The target is a DUF4259 domain-containing protein from Corynebacterium.

Target sequence: MGTWDIGPFDNDPAVDAVAALADGSFCMDQFRFDCGRGPLGTDEAESVIALAAVLNGYVPSKALAPALHFPFTLDDRRWIRRRASQALRPGSSELYDLWENAGELDTWLAETKKYVA

Starting minibinder: SQPSLFRLYRRFKRFLREGREAEAREAFEEFLAGVRGRPELSRVDRNLLRDAEKDIAGRPEYARELAAVIAAH

Predicted complex (target, then binder):
Amino acid sequence: MGTWDIGPFDNDPAVDAVAALADGSFCMDQFRFDCGRGPLGTDEAESVIALAAVLNGYVPSKALAPALHFPFTLDDRRWIRRRASQALRPGSSELYDLWENAGELDTWLAETKKYVA
Amino acid sequence: SQPSLFRLYRRFKRFLREGREAEAREAFEEFLAGVRGRPELSRVDRNLLRDAEKDIAGRPEYARELAAVIAAH
Repeated sequence: MGTWDIGPFDNDPAVDAVAALADGSFCMDQFRFDCGRGPLGTDEAESVIALAAVLNGYVPSKALAPALHFPFTLDDRRWIRRRASQALRPGSSELYDLWENAGELDTWLAETKKYVA
Repeated sequence: SQPSLFRLYRRFKRFLREGREAEAREAFEEFLAGVRGRPELSRVDRNLLRDAEKDIAGRPEYARELAAVIAAH
């Protein structure tokens, strides 16, 4: 197994979230409401990991570079980093369980931390 | 060893996202073969299949084929 499709932008929720940042349509309040305070669903975890990667200066292509300028508040940035960190811990997201069940947890964690650490 | 159902479904979705319809069809068939090839499904894989059914509901041929494989399992 290589690292293809493991990256933080290698899924539909991530691509959709970054596109919404880039065109200015992303609604942080609605996203936080959908996530709630408990464990993240798979799509929510993929999205918040992608957002955390964008906060660290990563985008999947130059065409999506406008995502880097989305006007997150300081509180938004703190929330995103906290929830992305939680997604990488056991018990905090369905996505973690999927990678663990696949037997690729360590590879996924190592790859993801390059973008969100 | 055999790719996980999660990775097989992700590859299918990548080809769909990229507009590569023939390759998406082949990847989906590999995903279904993966489901058929597992005599028992873990709770995580059962949840994956439930979520996949919701995810592809707007694509009738894929949705019908997945539902049939799940029902036969």

Every structure and outcome here is computed, with variants judged by a score for the predicted interface rather than by experiment.

## Variant 1

What follows from changing the binder's arginine 14 to glutamate and arginine 17 to alanine? In the starting design, the first parent, these helix 1 residues form salt bridges with the target's Asp5 and Asp12, respectively.

Predicted affinity decreases sharply, and the model cannot place the binder reliably. Losing two positive charges and adding a negative one probably suits this acidic patch poorly.

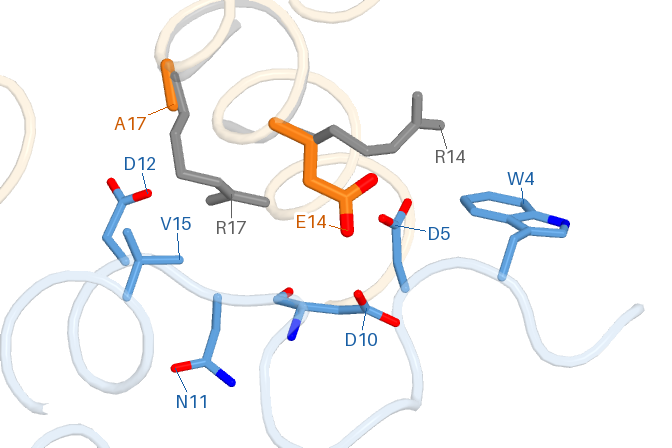
Arginine 14 to glutamate and arginine 17 to alanine, overlaid on the parent's pose near Asp5 and Asp12, with old side chains gray, new ones orange and target residues blue. The close-ups each come from a single predicted structure, whose polar contacts are dashed; the discussion ignores those that don't recur across predictions.

## Variant 2

Do alanine 67 to glutamate and valine 69 to alanine matter? Both sites lie in the binder's helix 4, without lasting target contact.

The score is essentially unchanged, and the parent stays. The new residues also miss the target, which likely explains the tie.

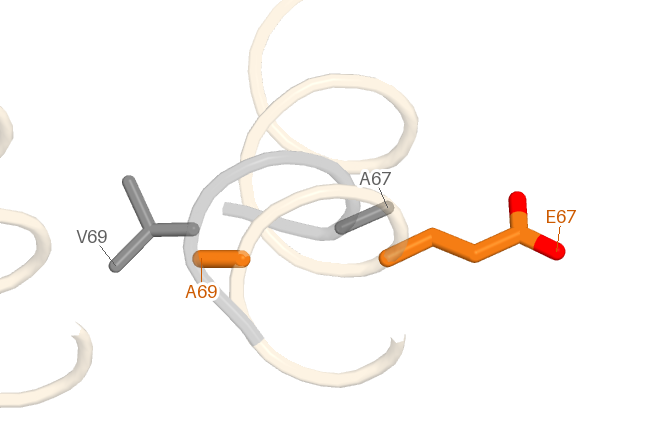
Alanine 67 to glutamate and valine 69 to alanine, with no target residue close enough to draw.

## Variant 3

How do arginine 11 to methionine and arginine 17 to asparagine fare? Arg11 grazes the target's Asp5, while Arg17 pairs with Asp12 and lies against Asn11 and Val15.

The variant is far inferior by the score. Met11 meets the target's Trp4 and Asn17 hydrogen-bonds to Asp12, but these neutral contacts may not make up for two lost positive charges.

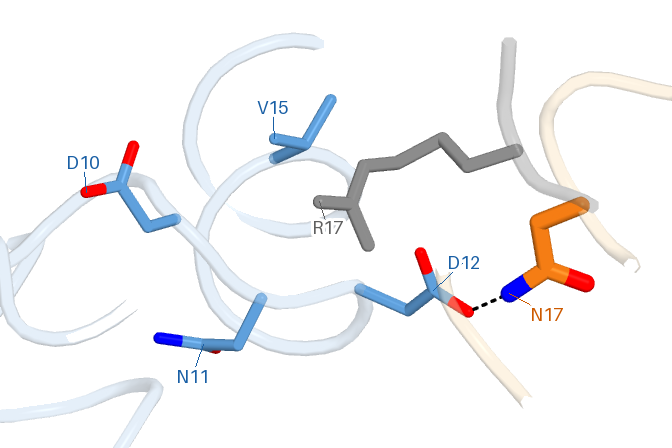
Arginine 17 to asparagine beside the target's Asn11, Asp12 and Val15.

## Variant 4

What about arginine 14 to valine with arginine 17 to lysine? The arginines pair with the target's Asp5 and Asp12.

The predicted effect is strongly negative, and no dependable pose emerges. Lysine keeps a charge at 17, so suspicion falls on valine, which cannot pair with Asp5, though neither substitution is tested alone.

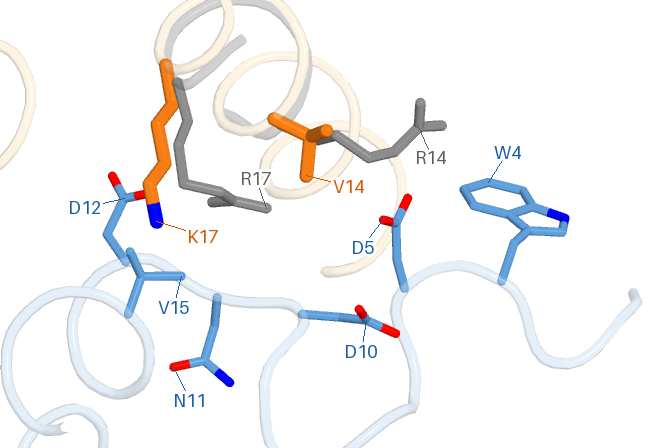
Arginine 14 to valine and arginine 17 to lysine, overlaid on the parent's pose near the target's Asp5 and Asp12.

## Variant 5

What happens with serine 4 to arginine and aspartate 45 to glutamate? Ser4, in a binder loop, rests on the target's Ala102, and Asp45, in helix 3, hydrogen-bonds to Asn101.

The pair is predicted to diminish binding greatly. Arg4 hydrogen-bonds to the backbone of Asn101 and Ala102, while Glu45 only brushes Asn101. Longer side chains may fit this edge badly.

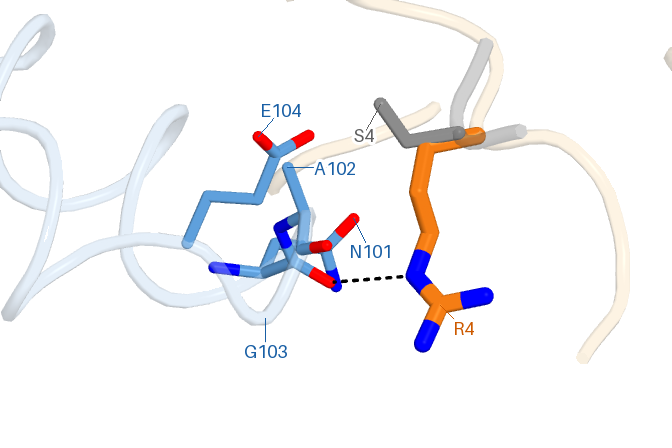
Serine 4 to arginine near the target's Asn101 and Ala102.

## Variant 6

How does the binder respond to phenylalanine 6 to methionine and aspartate 51 to tyrosine? Phe6 sits against the target's Leu98 and Trp99, and Asp51 is near the like-charged Glu94.

Predicted affinity decreases steeply. Met6 keeps both contacts and adds Ala102, while Tyr51 lies on the target's Thr42 and Asp43. The binder's Asp55 now approaches the target's Asp12, so one repulsion may replace another, but the contacts do not clearly explain so large a drop.

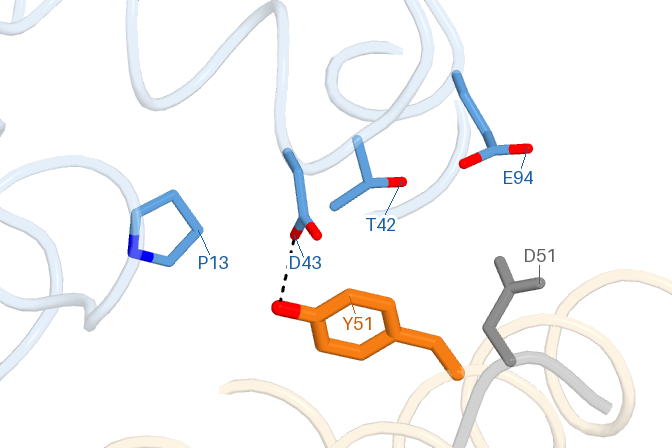
Aspartate 51 to tyrosine near the target's Thr42, Asp43 and Glu94.

## Variant 7

What comes of arginine 7 to glutamine and arginine 14 to lysine? Arg7 touches the target's Trp4, Ile6 and Trp99, hydrogen-bonds to the Trp4 backbone and pairs with Glu104. Arg14 pairs with Asp5.

This variant is superior by the score and becomes the parent. Gln7 hydrogen-bonds to Glu104 and the Ala102 backbone, and Lys14 keeps the Asp5 salt bridge.

The pose also shifts. The binder's Phe6 gains the target's Met1 and Thr3, and Tyr9 reaches Met1. The binder's Arg10 trades Glu46 for Glu104, and Arg17 now rests on Trp4. A smaller residue at 7 may let helix 1 settle against the target's N-terminus, although the credit belongs to the pair.

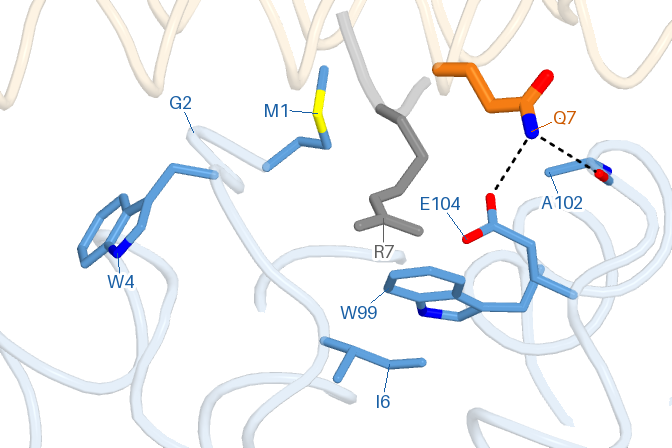
Arginine 7 to glutamine among the target's Trp4, Trp99, Ala102 and Glu104.

## Variant 8

Where do valine 44 to tryptophan and lysine 54 to proline lead? In helix 3, Val44 nestles against the target's Asp97, Leu98 and Asn101, and Lys54 pairs with Asp43.

The predicted effect is heavily negative. Trp44 touches the same residues, Pro54 loses target contact, and the binder's Gln7 lets go of Ala102 and Glu104. The bulky ring or a proline-distorted helix could be unseating the binder.

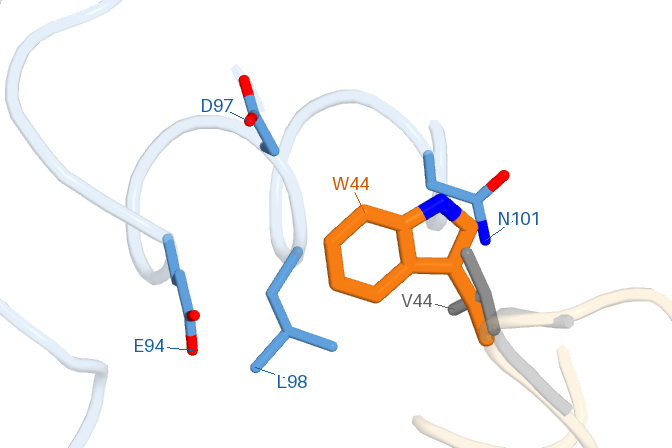
Valine 44 to tryptophan near the target's Asp97, Leu98 and Asn101, with the parent overlaid on the new pose.

## Variant 9

What do arginine 10 to tyrosine and alanine 52 to tyrosine do? Arg10 lies across the target's Thr3 and Trp99 and pairs with Glu104, while Ala52 just reaches Met1.

The variant scores far below the parent, and its placement is uncertain. Tyrosine cannot replace the salt bridge, and either ring might crowd the interface.

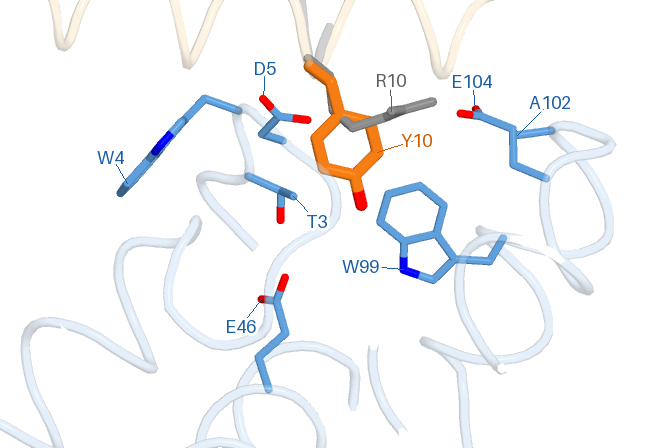
Arginine 10 to tyrosine, overlaid on the parent's pose near the target's Thr3, Trp99 and Glu104.

## Variant 10

How do arginine 10 to leucine and leucine 48 to phenylalanine compare with the parent? Arg10 pairs with the target's Glu104, and Leu48 touches Met1 and Leu98.

They are predicted to diminish binding substantially. Leu10 contacts the target's Thr3, Trp4, Asp5 and Trp99 but has no charge, and Phe48 keeps only Leu98. The binder's Tyr9, Asp51 and Lys54 also lose their respective links to Met1, Thr42 and Asp43. Extra nonpolar contact apparently cannot offset these losses.

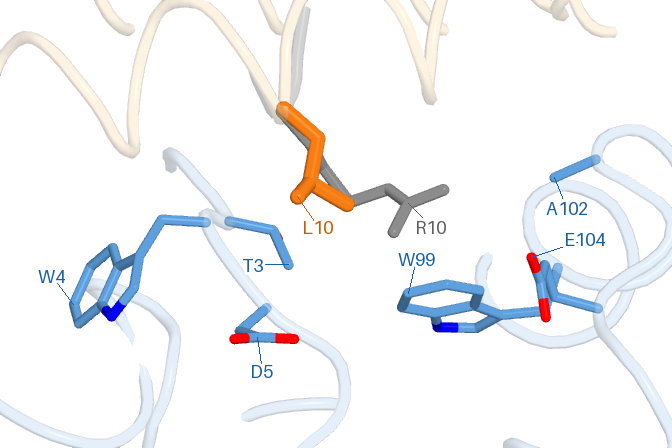
Arginine 10 to leucine near the target's Thr3, Trp4, Trp99 and Glu104.

## Variant 11

What is the effect of arginine 17 to phenylalanine and lysine 54 to histidine? Arg17 leans on the target's Trp4, and Lys54 pairs with Asp43.

Predicted affinity holds about level, so the parent is retained. Phe17 still meets Trp4, while His54 has no stable contact. In this pose, neither the charge at 17 nor the Asp43 salt bridge seems essential.

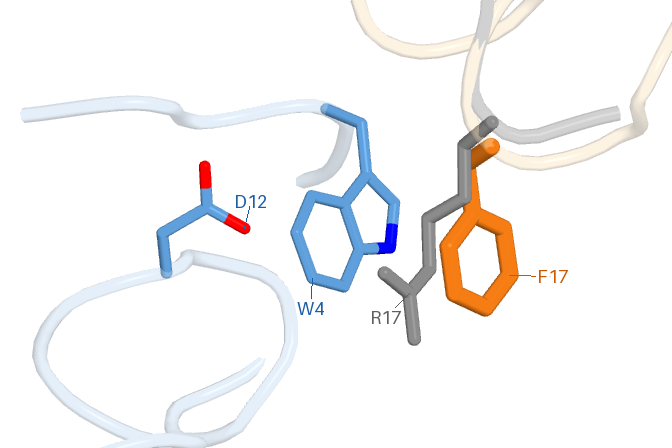
Arginine 17 to phenylalanine near the target's Trp4 and Asp12.

## Variant 12

What results from serine 4 to alanine and phenylalanine 6 to glutamine? Ser4 touches the target's Ala102, and Phe6 sits among Met1, Thr3, Leu98 and Trp99.

The design is much inferior by the score, with no trustworthy pose. Putting a polar amide into a largely hydrophobic cluster is the likelier cause, though Ala4 may contribute.

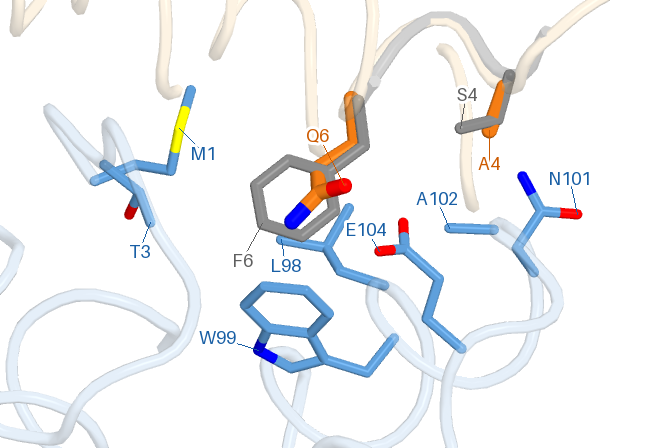
Serine 4 to alanine and phenylalanine 6 to glutamine, overlaid on the parent's pose near the target's Met1, Leu98, Trp99 and Ala102.

## Variant 13

What if arginine 10 to glutamate accompanies leucine 48 to phenylalanine? Arg10 pairs with the target's Glu104, and Leu48 spans Met1 and Leu98.

Predicted affinity decreases markedly, and the model settles on no clear arrangement. Glu10 would probably repel Glu104, although Phe48, shared with variant 10, could also be responsible.

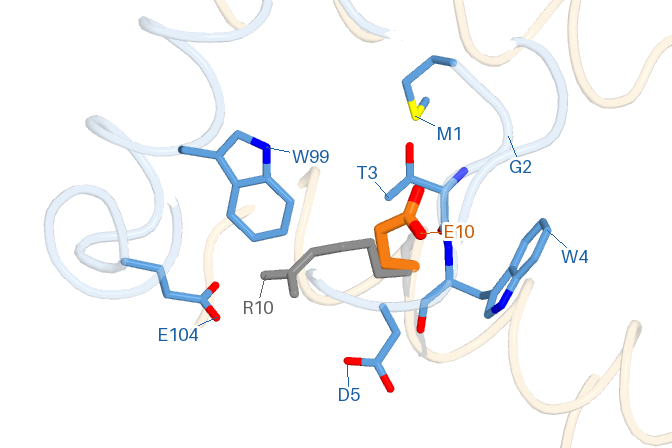
Arginine 10 to glutamate, overlaid on the parent's pose near the target's Asp5, Trp99 and Glu104.

## Variant 14

Do lysine 13 to histidine and lysine 14 to arginine make a difference? Lys13 lies on the target's Gly2 and Trp4 and pairs with Asp12, while Lys14 pairs with Asp5.

The predicted effect is neutral, and the parent stands. Both salt bridges go, but His13 retains Gly2 and Trp4, Arg14 hydrogen-bonds to the Trp4 backbone, and the binder's Asp55 bonds to the Gly2 backbone. These new bonds may compensate.

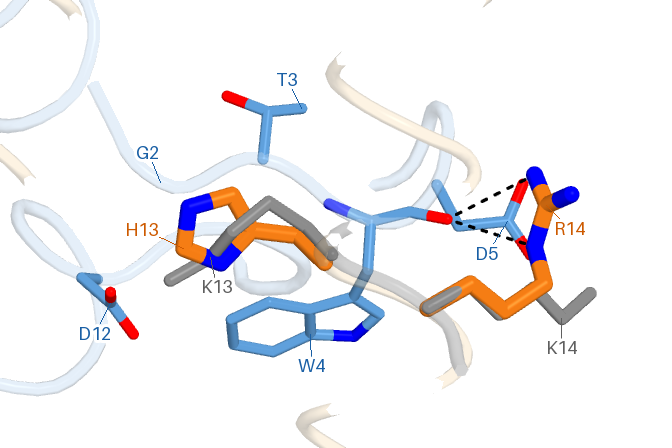
Lysine 13 to histidine and lysine 14 to arginine near the target's Gly2, Trp4, Asp5 and Asp12.

## Variant 15

How does arginine 10 to leucine fare alongside lysine 13 to arginine? The original residues pair with the target's Glu104 and Asp12, respectively.

The predicted effect is severely negative, leaving the pose unresolved. Arg13 preserves a charge, so the loss of Arg10 is the stronger suspect, as every variant replacing it has scored poorly.

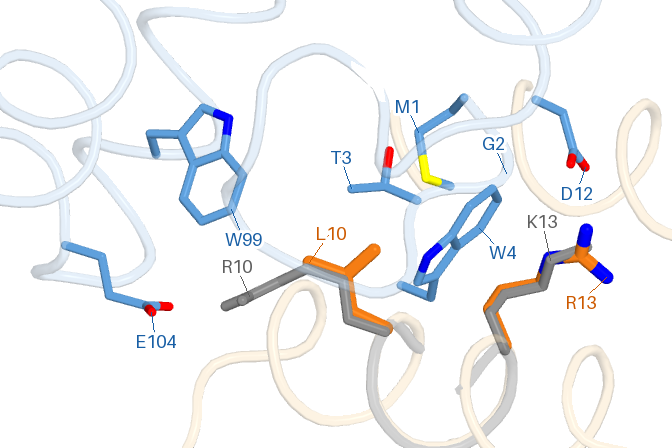
Arginine 10 to leucine and lysine 13 to arginine, overlaid on the parent's pose near the target's Asp12, Trp99 and Glu104.

## Variant 16

What happens with lysine 13 to glutamate and aspartate 55 to asparagine? Both sites face the target's Asp12, with Lys13 forming a salt bridge and Asp55 presenting a like charge.

The pair is predicted to diminish binding sharply, and the binder finds no reliable position. Asn55 should ease one repulsion, but Glu13 likely creates another. Since histidine is tolerated at 13, the added negative charge may matter more than the lost bridge.

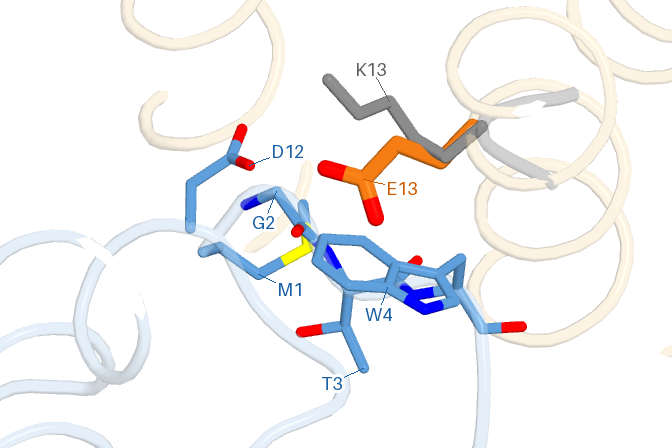
Lysine 13 to glutamate, overlaid on the parent's pose near the target's Gly2, Trp4 and Asp12.

## Variant 17

What about lysine 14 to isoleucine and leucine 48 to tyrosine? Lys14 pairs with the target's Asp5, and Leu48 fits against Met1 and Leu98.

By the score this variant is greatly inferior, and its docking is ambiguous. Either substitution could explain it: isoleucine removes a positive charge near Asp5, and tyrosine may be too large for the leucine's space.

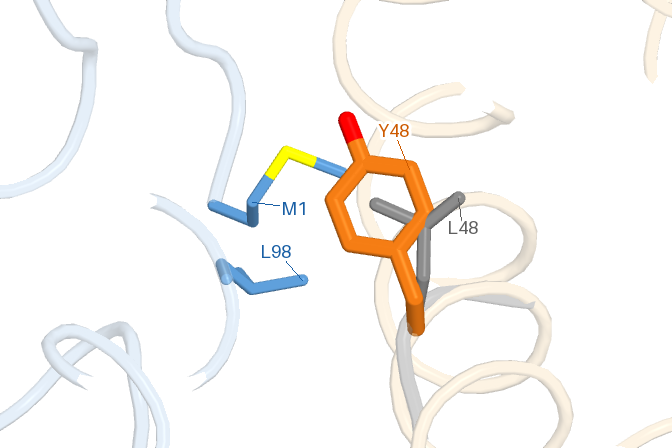
Leucine 48 to tyrosine, overlaid on the parent's pose near the target's Met1 and Leu98.

## Variant 18

What do arginine 17 to histidine and asparagine 47 to isoleucine bring? Arg17 rests on the target's Trp4, and Asn47, in helix 3, only skims Glu94.

They are predicted to boost binding, and both are kept. His17 stays on Trp4, while Ile47 lies against Glu94 and Leu98. The binder's Lys13 and Asp51 add packing on the target's Thr3 and Thr42, respectively, and Asp55 hydrogen-bonds to the Gly2 backbone, although Gln7 loses its bond to Glu104. Wider hydrophobic cover of Leu98 plausibly helps, but Ile47 is not tested alone.

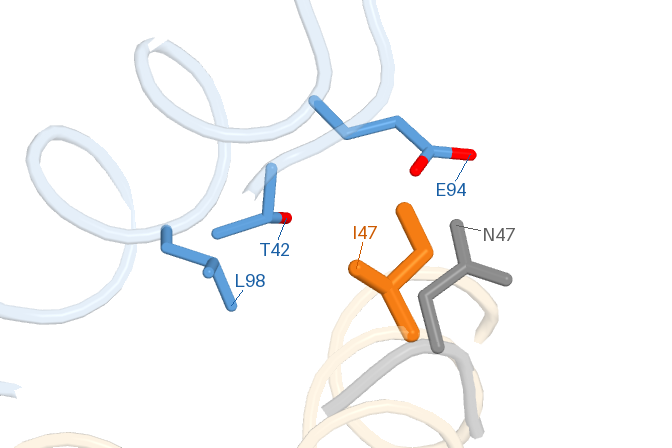
Asparagine 47 to isoleucine near the target's Thr42, Glu94 and Leu98.

## What the predictions favor

Variant 18 is the best design overall, far superior to the start by the score and with a confidently predicted interface. It carries Gln7, Lys14, His17 and Ile47.

Final sequence: SQPSLFQLYRRFKKFLHEGREAEAREAFEEFLAGVRGRPELSRVDRILLRDAEKDIAGRPEYARELAAVIAAH

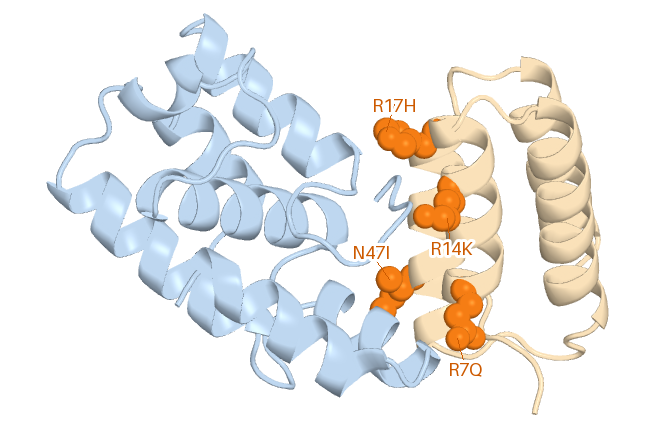
The final complex, with the target pale blue, the binder pale orange and side chains that differ from the start as orange spheres.

The predictions favor a hydrophobic center, with the binder's Phe6, Val44, Ile47 and Leu48 covering the target's Leu98 and its neighbors Met1 and Trp99, and Tyr9 adding contact with Met1. Glutamine suits binder position 7, beside the Ala102 backbone, and arginine, phenylalanine or histidine can serve at 17, against Trp4.

Around this center, the acidic target favors positive charge: arginine at binder position 10 for Glu104, and lysine or arginine at 14, near Asp5. Lysine at 13 pairs with Asp12, though histidine is tolerated. The binder's Arg43 and Arg50 also pair with the target's Asp97 and Glu94, but their importance is untested.

Because the substitutions come in pairs, individual blame remains an inference. With that caution, the predictions argue against acidic residues at binder positions 10, 13 and 14, hydrophobic replacements at 10 or 14, giving up Phe6, aromatic bulk at 44 or 48, and proline within helix 3.